# Mutating a nanobody against a Bacteroidales winged helix protein

The nanobody covered a patch of its target made up of a helix end, the loop after it, neighbouring strands and a largely hydrophobic C-terminal tail. The target was a winged helix-turn-helix domain-containing protein from Bacteroidales, possibly just one domain of it.

Target sequence: MDKTTIGVNAGIVWRTIDSSGRAWKYEELKKETKLSDRDLNAAIGWLARENKIEFDSEMPDGEEVMHVEMNVYF

Starting nanobody: EVQLVESGGGVVQPGGSLRLSCAASGFTFSLYYMSWVRQAPGKGPEWVSWINYGGSKTFYADSVKGRFTISRDNSKNTLYLQMNSLRPEDTALYYCARDKVISGRIIIDYSSQGTLVTVSS

Here is the predicted structure of the unmutated complex.
């Protein structure tokens, strides 16, 4: 695993979430992207450092979801 | 199959209150933004309120701000609109919508049939 691979996978993950228009659970995202846990977590970490992904854990059961929308425009 | 079924509409006098409910099924409710939209007789649809995945962010049209409250219960797959201090101009068909947000723009993906709210003496 290198910086180029992490960056490419980050792009895949970001586009997957953005094009869906909704939030994603981790296992759902792993299934859709077909990335290993290692590759997926590295990509998520890249997006988080770049401020391109958000985490929301205010669900009743503590479930965490990921989304890419920083602002919503009306 | 995605379904949104609303209830709680009716006739109320000015100054009264109503609570609308929207029961969701056929999708993972907690993964979507939700809205309430209304359409007054002879007018186009007006976006009323919006709520994020967990309920921590909400937005209201200026015409209802301070009087209406949107909320959701993700454990019951239900969206709510509490309408207080109702005015005759609030008379409309109210429906709930599942939203997609793509690059910051809200796109209504599915909507319910609507429930009529009539505010008159």
């Amino acid at each position: 695993m290198d910086k180029t691979t992490i960056g490419v996978n980050a792009g895949i993950v970001w586009r997957t979430i953005d094009s869906s228009g909704r939030a994603w659970k981790y296992e759902e995202l792993k299934k859709e992207t077909k990335l290993s846990d290692r590759d997926l977590n590295a990509a998520i970490g890249w997006l988080a450092r770049e401020n391109k992904i958000e985490f929301d854990s205010e669900m009743p059961d503590g479930e965490e979801v990921m989304h890419v929308e920083m602002n919503v425009y009306f | 199959e995605v379904q949104l079924v609303e209830s709680g509409g009716g006739v109320v006098q000015p100054g009264g209150s109503l609570r609308l409910s929207c029961a969701a099924s056929g999708f993972t409710f907690s993964l979507y933004y939700m809205s309430w939209v209304r359409q007054a007789p002879g007018k186009g649809p007006e976006w009323v309120s919006w709520i994020n995945y967990g309920g921590s962010k909400t937005f209201y049209a200026d015409s209802v701000k301070g009087r209406f409250t949107i909320s959701r219960d993700n454990s019951k797959n239900t969206l709510y609109l509490q309408m207080n201090s109702l005015r005759p101009e609030d008379t409309a068909l109210y429906y709930c919508a599942r939203d997609k947000v793509i690059s910051g723009r809200i796109i209504i993906d599915y909507s319910s049939q609507g429930t009529l709210v009539t505010v008159s003496s």

Numbering is sequential along each chain and follows no antibody scheme. Every structure and outcome here is a prediction, with no measured affinities behind it. Each mutant was made from, and compared with, the best design so far, called the working design.

## I102T

Binder Ile102, in CDR3, only grazed target Asp18, Ser19 and Gly21. Replacing it with threonine gave a poorer predicted binder. The mutant could not be placed on the target with confidence, so there were no reliable contacts to explain the loss.

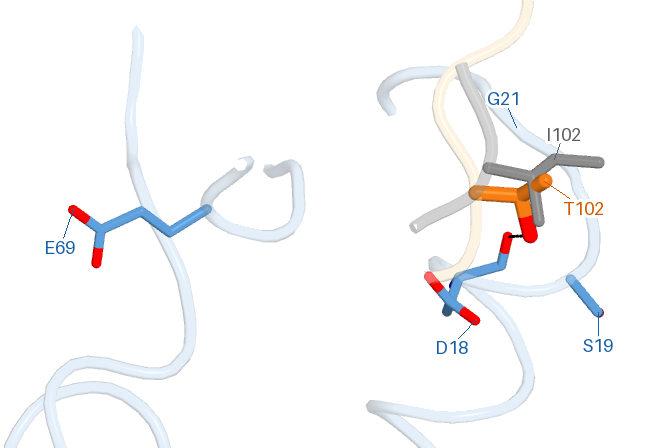
I102T near target Asp18, Ser19 and Gly21, with the old side chain gray, the new one orange and target residues blue. These views use one predicted model apiece and draw its polar contacts as dashes; some don't hold up in repeat predictions, and the text doesn't count them.

## Y33V

Tyr33, in the binder's CDR1, made marginal contact with target Val72. The valine mutant was superior by the score and became the working design. Val33 and binder Trp50 both settled against target Met70, while CDR3 gave up a contact with target Val72 and a backbone hydrogen bond with target Tyr73. The smaller hydrophobic side chain probably made room for the methionine.

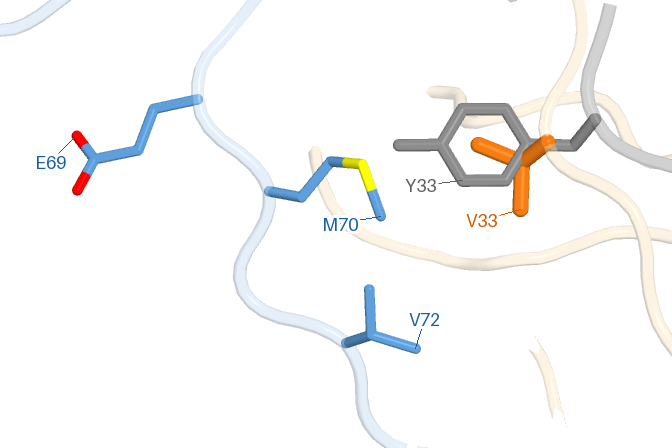
Y33V with target Glu69, Met70 and Val72.

## L31S

Binder Leu31, also in CDR1, lay against target Arg22, Ala23 and Val65 and shared a backbone hydrogen bond with that alanine. Serine proved inferior by the score. It kept the backbone bond and added a side-chain bond to the backbone of target Ala23, but packed only against Arg22. Other binder contacts with target Arg22, Met59 and Pro60 also disappeared. An extra hydrogen bond apparently could not replace leucine's nonpolar bulk.

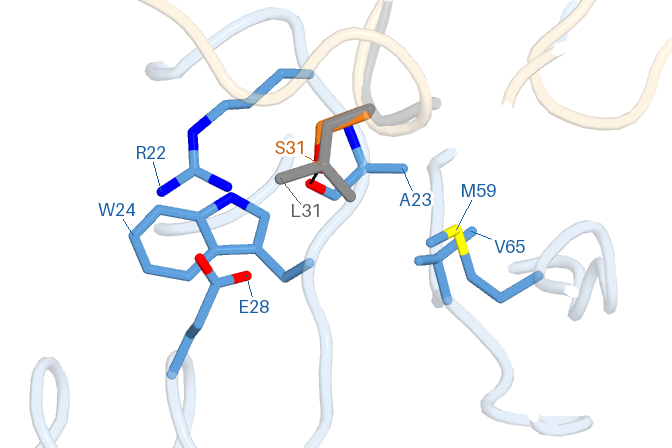
L31S with target Arg22, Ala23, Met59 and Val65.

## Y32F

This mutation removed the hydroxyl from CDR1 Tyr32, which rested on target Arg22. Predicted binding was about the same, and the tyrosine stayed. Phenylalanine made the same contact, suggesting that the ring did the work.

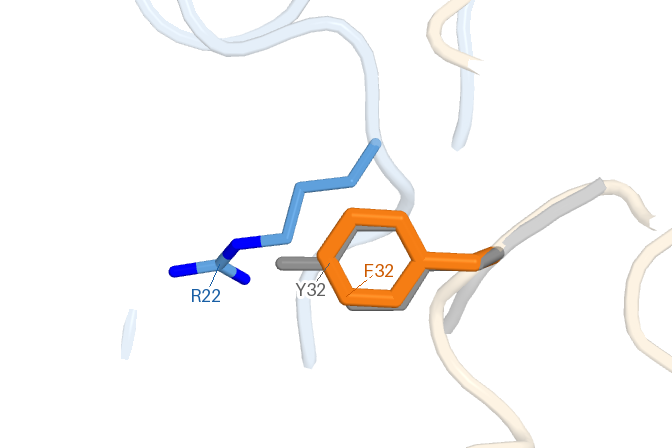
Y32F beside target Arg22.

## K100R

Binder Lys100, in CDR3, touched target Gly21. Swapping it for arginine left the score essentially level, so the working design kept lysine. Arg100 retained the contact and donated hydrogen bonds to the backbone of target Ser19 and Ser20, while binder Trp50 came away from target Phe74. The gain and loss may have cancelled, or the new bonds may have been worth little in competition with water.

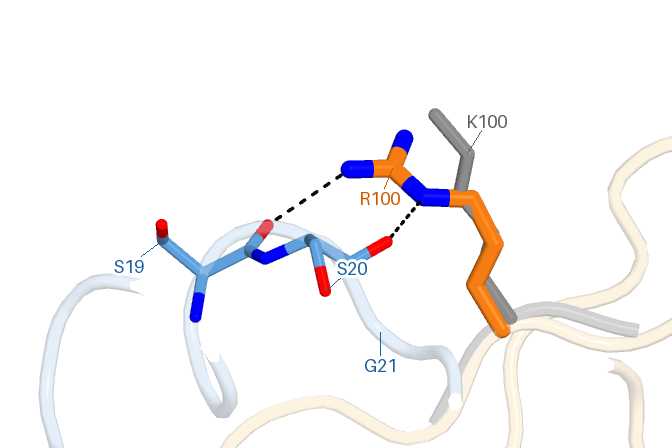
K100R with target Ser19, Ser20 and Gly21.

## Y53S

Tyr53, in the binder's CDR2, lay across target Arg22, Ala23 and His67. Cutting it back to serine made a poorer predicted binder. Ser53 only brushed target Ala23, Asp56 and Val65, and was presumably too short to fill the ring's space. A new salt bridge between binder Lys57 and target Glu54 did not make up the difference.

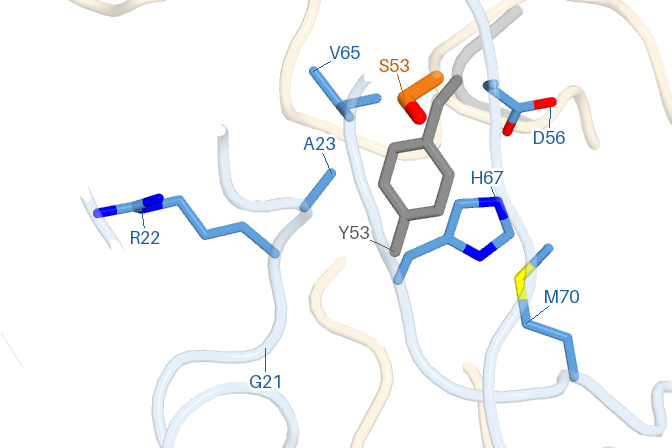
Y53S with target Arg22, Ala23, Asp56, Val65 and His67.

## I106F

In the working design, CDR3 Ile106 had no consistent contact with the target. The phenylalanine mutant was neither superior nor inferior by the score and was set aside. Its ring reached target Met70 and Phe74, while binder Ser30 lost touch with target Met59. Extra hydrophobic contact at this spot seemed to bring little net benefit.

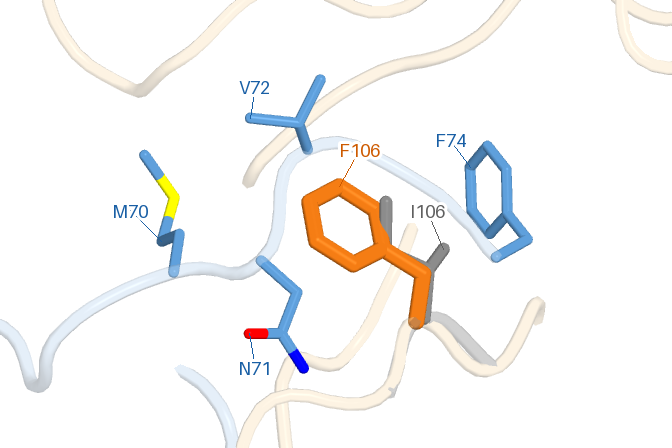
I106F with target Met70, Asn71, Val72 and Phe74.

## G54S+K100R

Binder Gly54, in CDR2, hydrogen-bonded through its backbone to target Asp56, and binder Lys100 still sat against target Gly21. With serine and arginine in their places, the mutant was a better predicted binder, and both mutations were carried forward.

Ser54 kept the backbone bond, added a hydroxyl bond to target Asp56, and packed against target Glu58 and Met59. Arg100 bonded to the backbone of target Ser19. Binder Tyr53 traded target Arg22 for Asp56 and Val65, and binder Ser56 met target Glu58, although CDR1 lost some packing. Since K100R alone had been neutral, the serine's hold on the aspartate was the likelier cause, but G54S was never tested by itself.

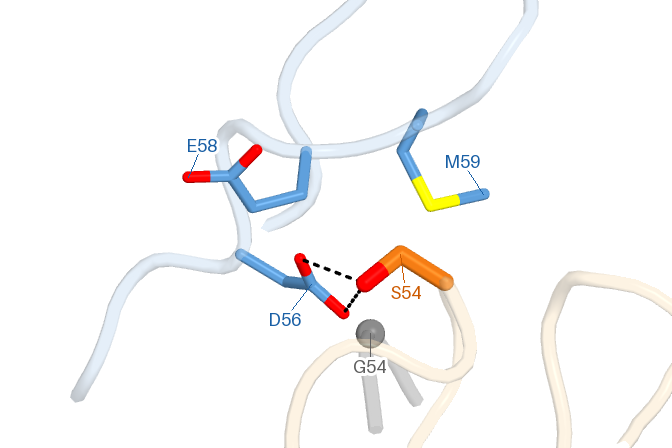
G54S with target Asp56, Glu58 and Met59.

## Y53R

Binder Tyr53 now contacted target Ala23, Asp56, Val65 and His67. Arginine in its place was far inferior by the score. It formed a salt bridge with target Glu69 and a hydrogen bond to His67, but no longer packed against Asp56 or Val65. Binder Asn52 and the backbone of binder Ser54 also lost their hydrogen bonds to target Asp56. The flat ring may have seated CDR2 in a way that a flexible, charged chain could not.

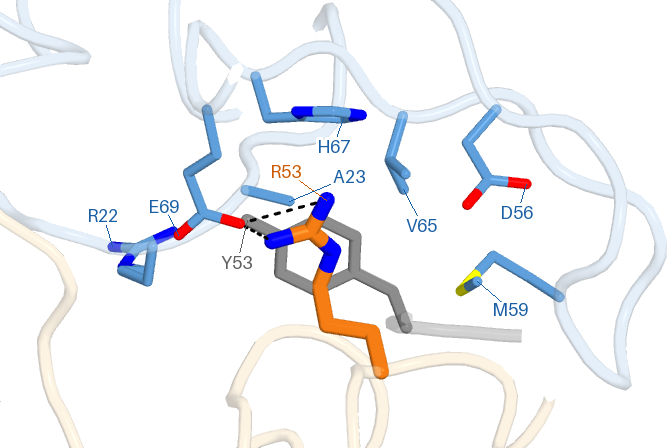
Y53R with target Ala23, Asp56, Val65, His67 and Glu69.

## I102T again

Binder Ile102, still only skimming target Asp18, Ser19 and Gly21, was changed to threonine in the current working design. This time the mutant was superior by the score, and it was kept. Thr102 hydrogen-bonded to both the backbone and the side chain of target Asp18. Binder Ser103 gave up its own side-chain bond to that aspartate, and binder Val101 left target Val68.

A small hydroxyl-bearing residue plausibly suited this acidic helix end. Its earlier failure suggests that it needed the intervening mutations to position CDR3.

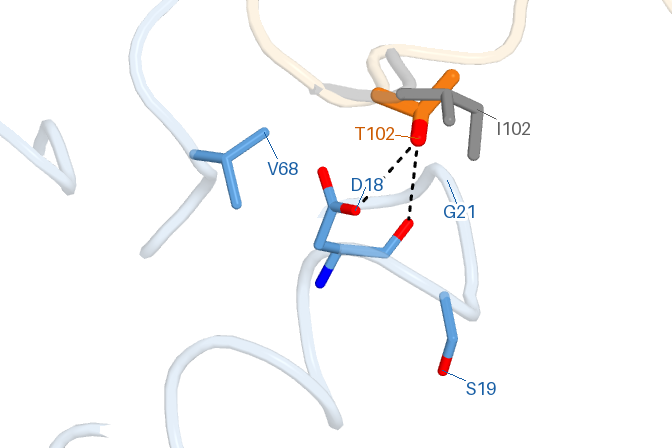
I102T with target Asp18, Ser19, Gly21 and Val68.

## Y53R again

With Thr102 in place, binder Tyr53 touched target Ala23, Asp56, Met59, Val65 and His67. Arginine once more gave a far poorer predicted binder. No trustworthy binding pose emerged, which was consistent with the tyrosine acting as an anchor.

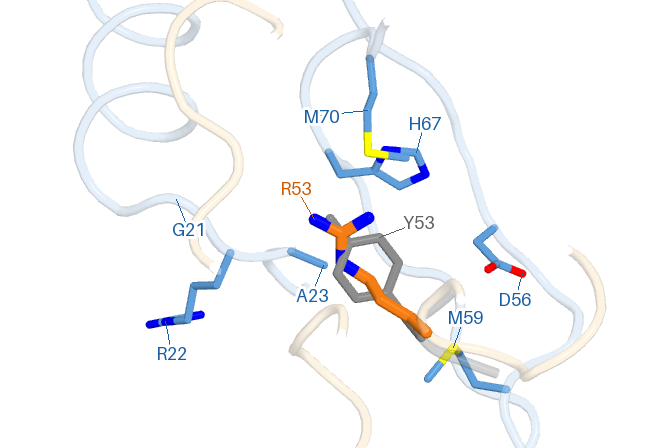
Y53R with target Ala23, Asp56, Met59 and His67.

## G104L

Gly104, in the binder's CDR3, shared a backbone hydrogen bond with target Asn71. By the score, the leucine mutant was inferior. That bond vanished and Leu104 found no stable partner. Binder Ser103 gained contacts with target Trp14 and Asp18, but binder Tyr53 and Arg100 each lost some of theirs. Glycine's small size or backbone freedom probably let the loop lie close to the target's tail.

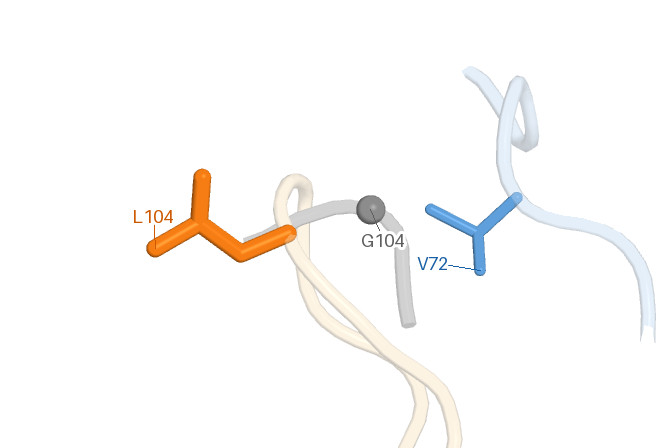
G104L near target Val72, with the old binder laid onto the new pose.

## Y32A+S103Y

This mutant shrank binder Tyr32, which leaned on target Arg22, and enlarged binder Ser103, whose backbone bonded to target Asp18. It was a far poorer predicted binder and could not be placed reliably. Losing the CDR1 ring, crowding the helix end, or both could have been responsible.

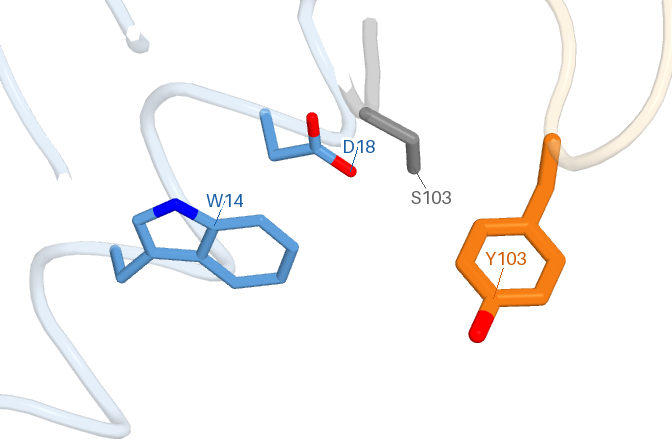
S103Y near target Trp14 and Asp18, with the mutant laid onto the earlier design's pose.

## R100K

Binder Arg100 bonded to the backbone of target Ser19 and Ser20 and touched Gly21. Reverting it to lysine made no appreciable difference to predicted binding, and arginine remained in the working design. Lys100 kept only the glycine contact, while binder Gly104 gained a hydrogen bond to target Asn71. This strengthened the inference that G54S had driven the earlier gain.

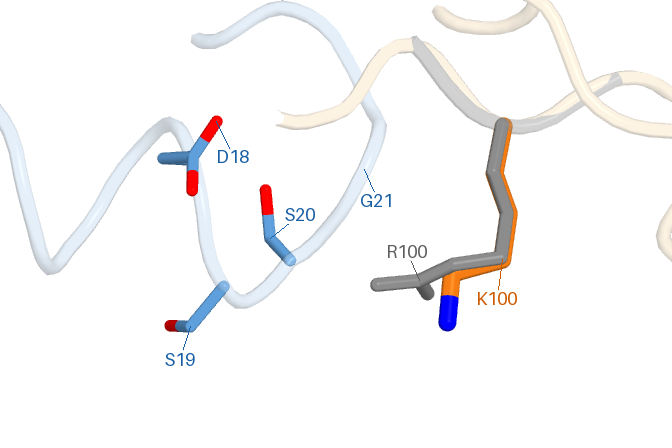
R100K with target Asp18, Ser19, Ser20 and Gly21.

## Y53R+I106Y

Arginine replaced binder Tyr53, which sat among target Ala23, Asp56, Met59, Val65 and His67, and tyrosine replaced binder Ile106, which just reached target Met70. The pair was far inferior by the score, with no dependable pose. Y53R alone had done likewise, so I106Y offered no rescue, and its own effect remained unknown.

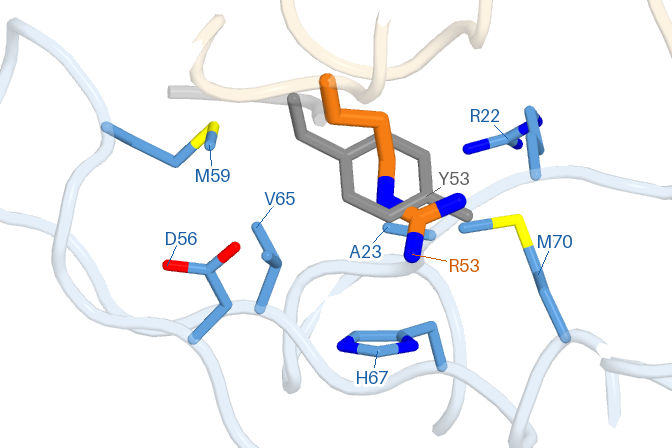
Y53R from the double mutant, with target Ala23, Asp56, Met59, Val65 and His67.

## T102R+S103G

Both mutated CDR3 residues hydrogen-bonded to target Asp18, Thr102 through its side chain and Ser103 through its backbone. Changing them to arginine and glycine produced a poorer predicted binder. Gly103 kept the backbone's bond, but Arg102 bonded only to the aspartate's backbone and formed no salt bridge. Binder Arg100 also lost its bond to target Ser19. The missing threonine hydroxyl or a floppier loop might explain the result, as the two mutations were not separated.

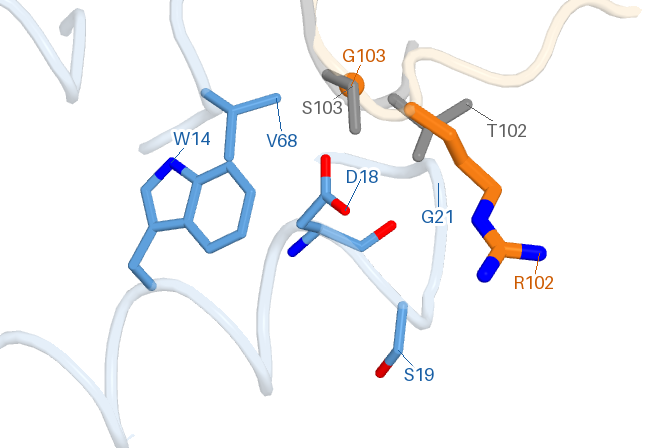
T102R+S103G with target Trp14, Asp18, Ser19 and Gly21.

## The resulting design

The best design overall was Y33V+G54S+K100R+I102T. It was a far better predicted binder than the starting nanobody, and its interface was modelled with confidence.

Final sequence: EVQLVESGGGVVQPGGSLRLSCAASGFTFSLYVMSWVRQAPGKGPEWVSWINYSGSKTFYADSVKGRFTISRDNSKNTLYLQMNSLRPEDTALYYCARDRVTSGRIIIDYSSQGTLVTVSS

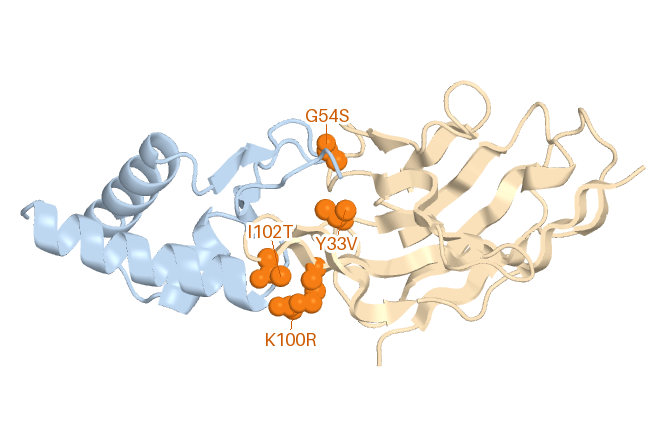
The whole final complex, with the target pale blue, the binder pale orange and the side chains that differ from the start as orange spheres.

## What this target wants from a binder

On the target's strands, the predictions favored a ring flanked by small hydrogen-bond donors. Binder Tyr53 covered target Ala23, Asp56, Met59, Val65 and His67, while binder Asn52 and Ser54 held the aspartate. In CDR1 they favored leucine at 31, either tyrosine or phenylalanine at 32 against target Arg22, and a compact valine at 33. Binder Trp47, Trp50 and Phe59 covered the target's hydrophobic tail, though they were never varied.

CDR3 worked largely through its backbone, with binder Val101, Ser103 and Gly104 bonding to target Gly21, Asp18 and Asn71 respectively. Glycine was preferred at 104, and threonine at 102 once the other mutations were present. Position 100 accepted lysine or arginine, and 106 accepted isoleucine or phenylalanine.

The predictions argued most strongly against arginine at binder position 53 and the Y32A+S103Y pair. They also disfavored serine at 31 or 53, leucine at 104, and T102R+S103G. New polar contacts did not pay when they came at the cost of the packing at 31 or 53.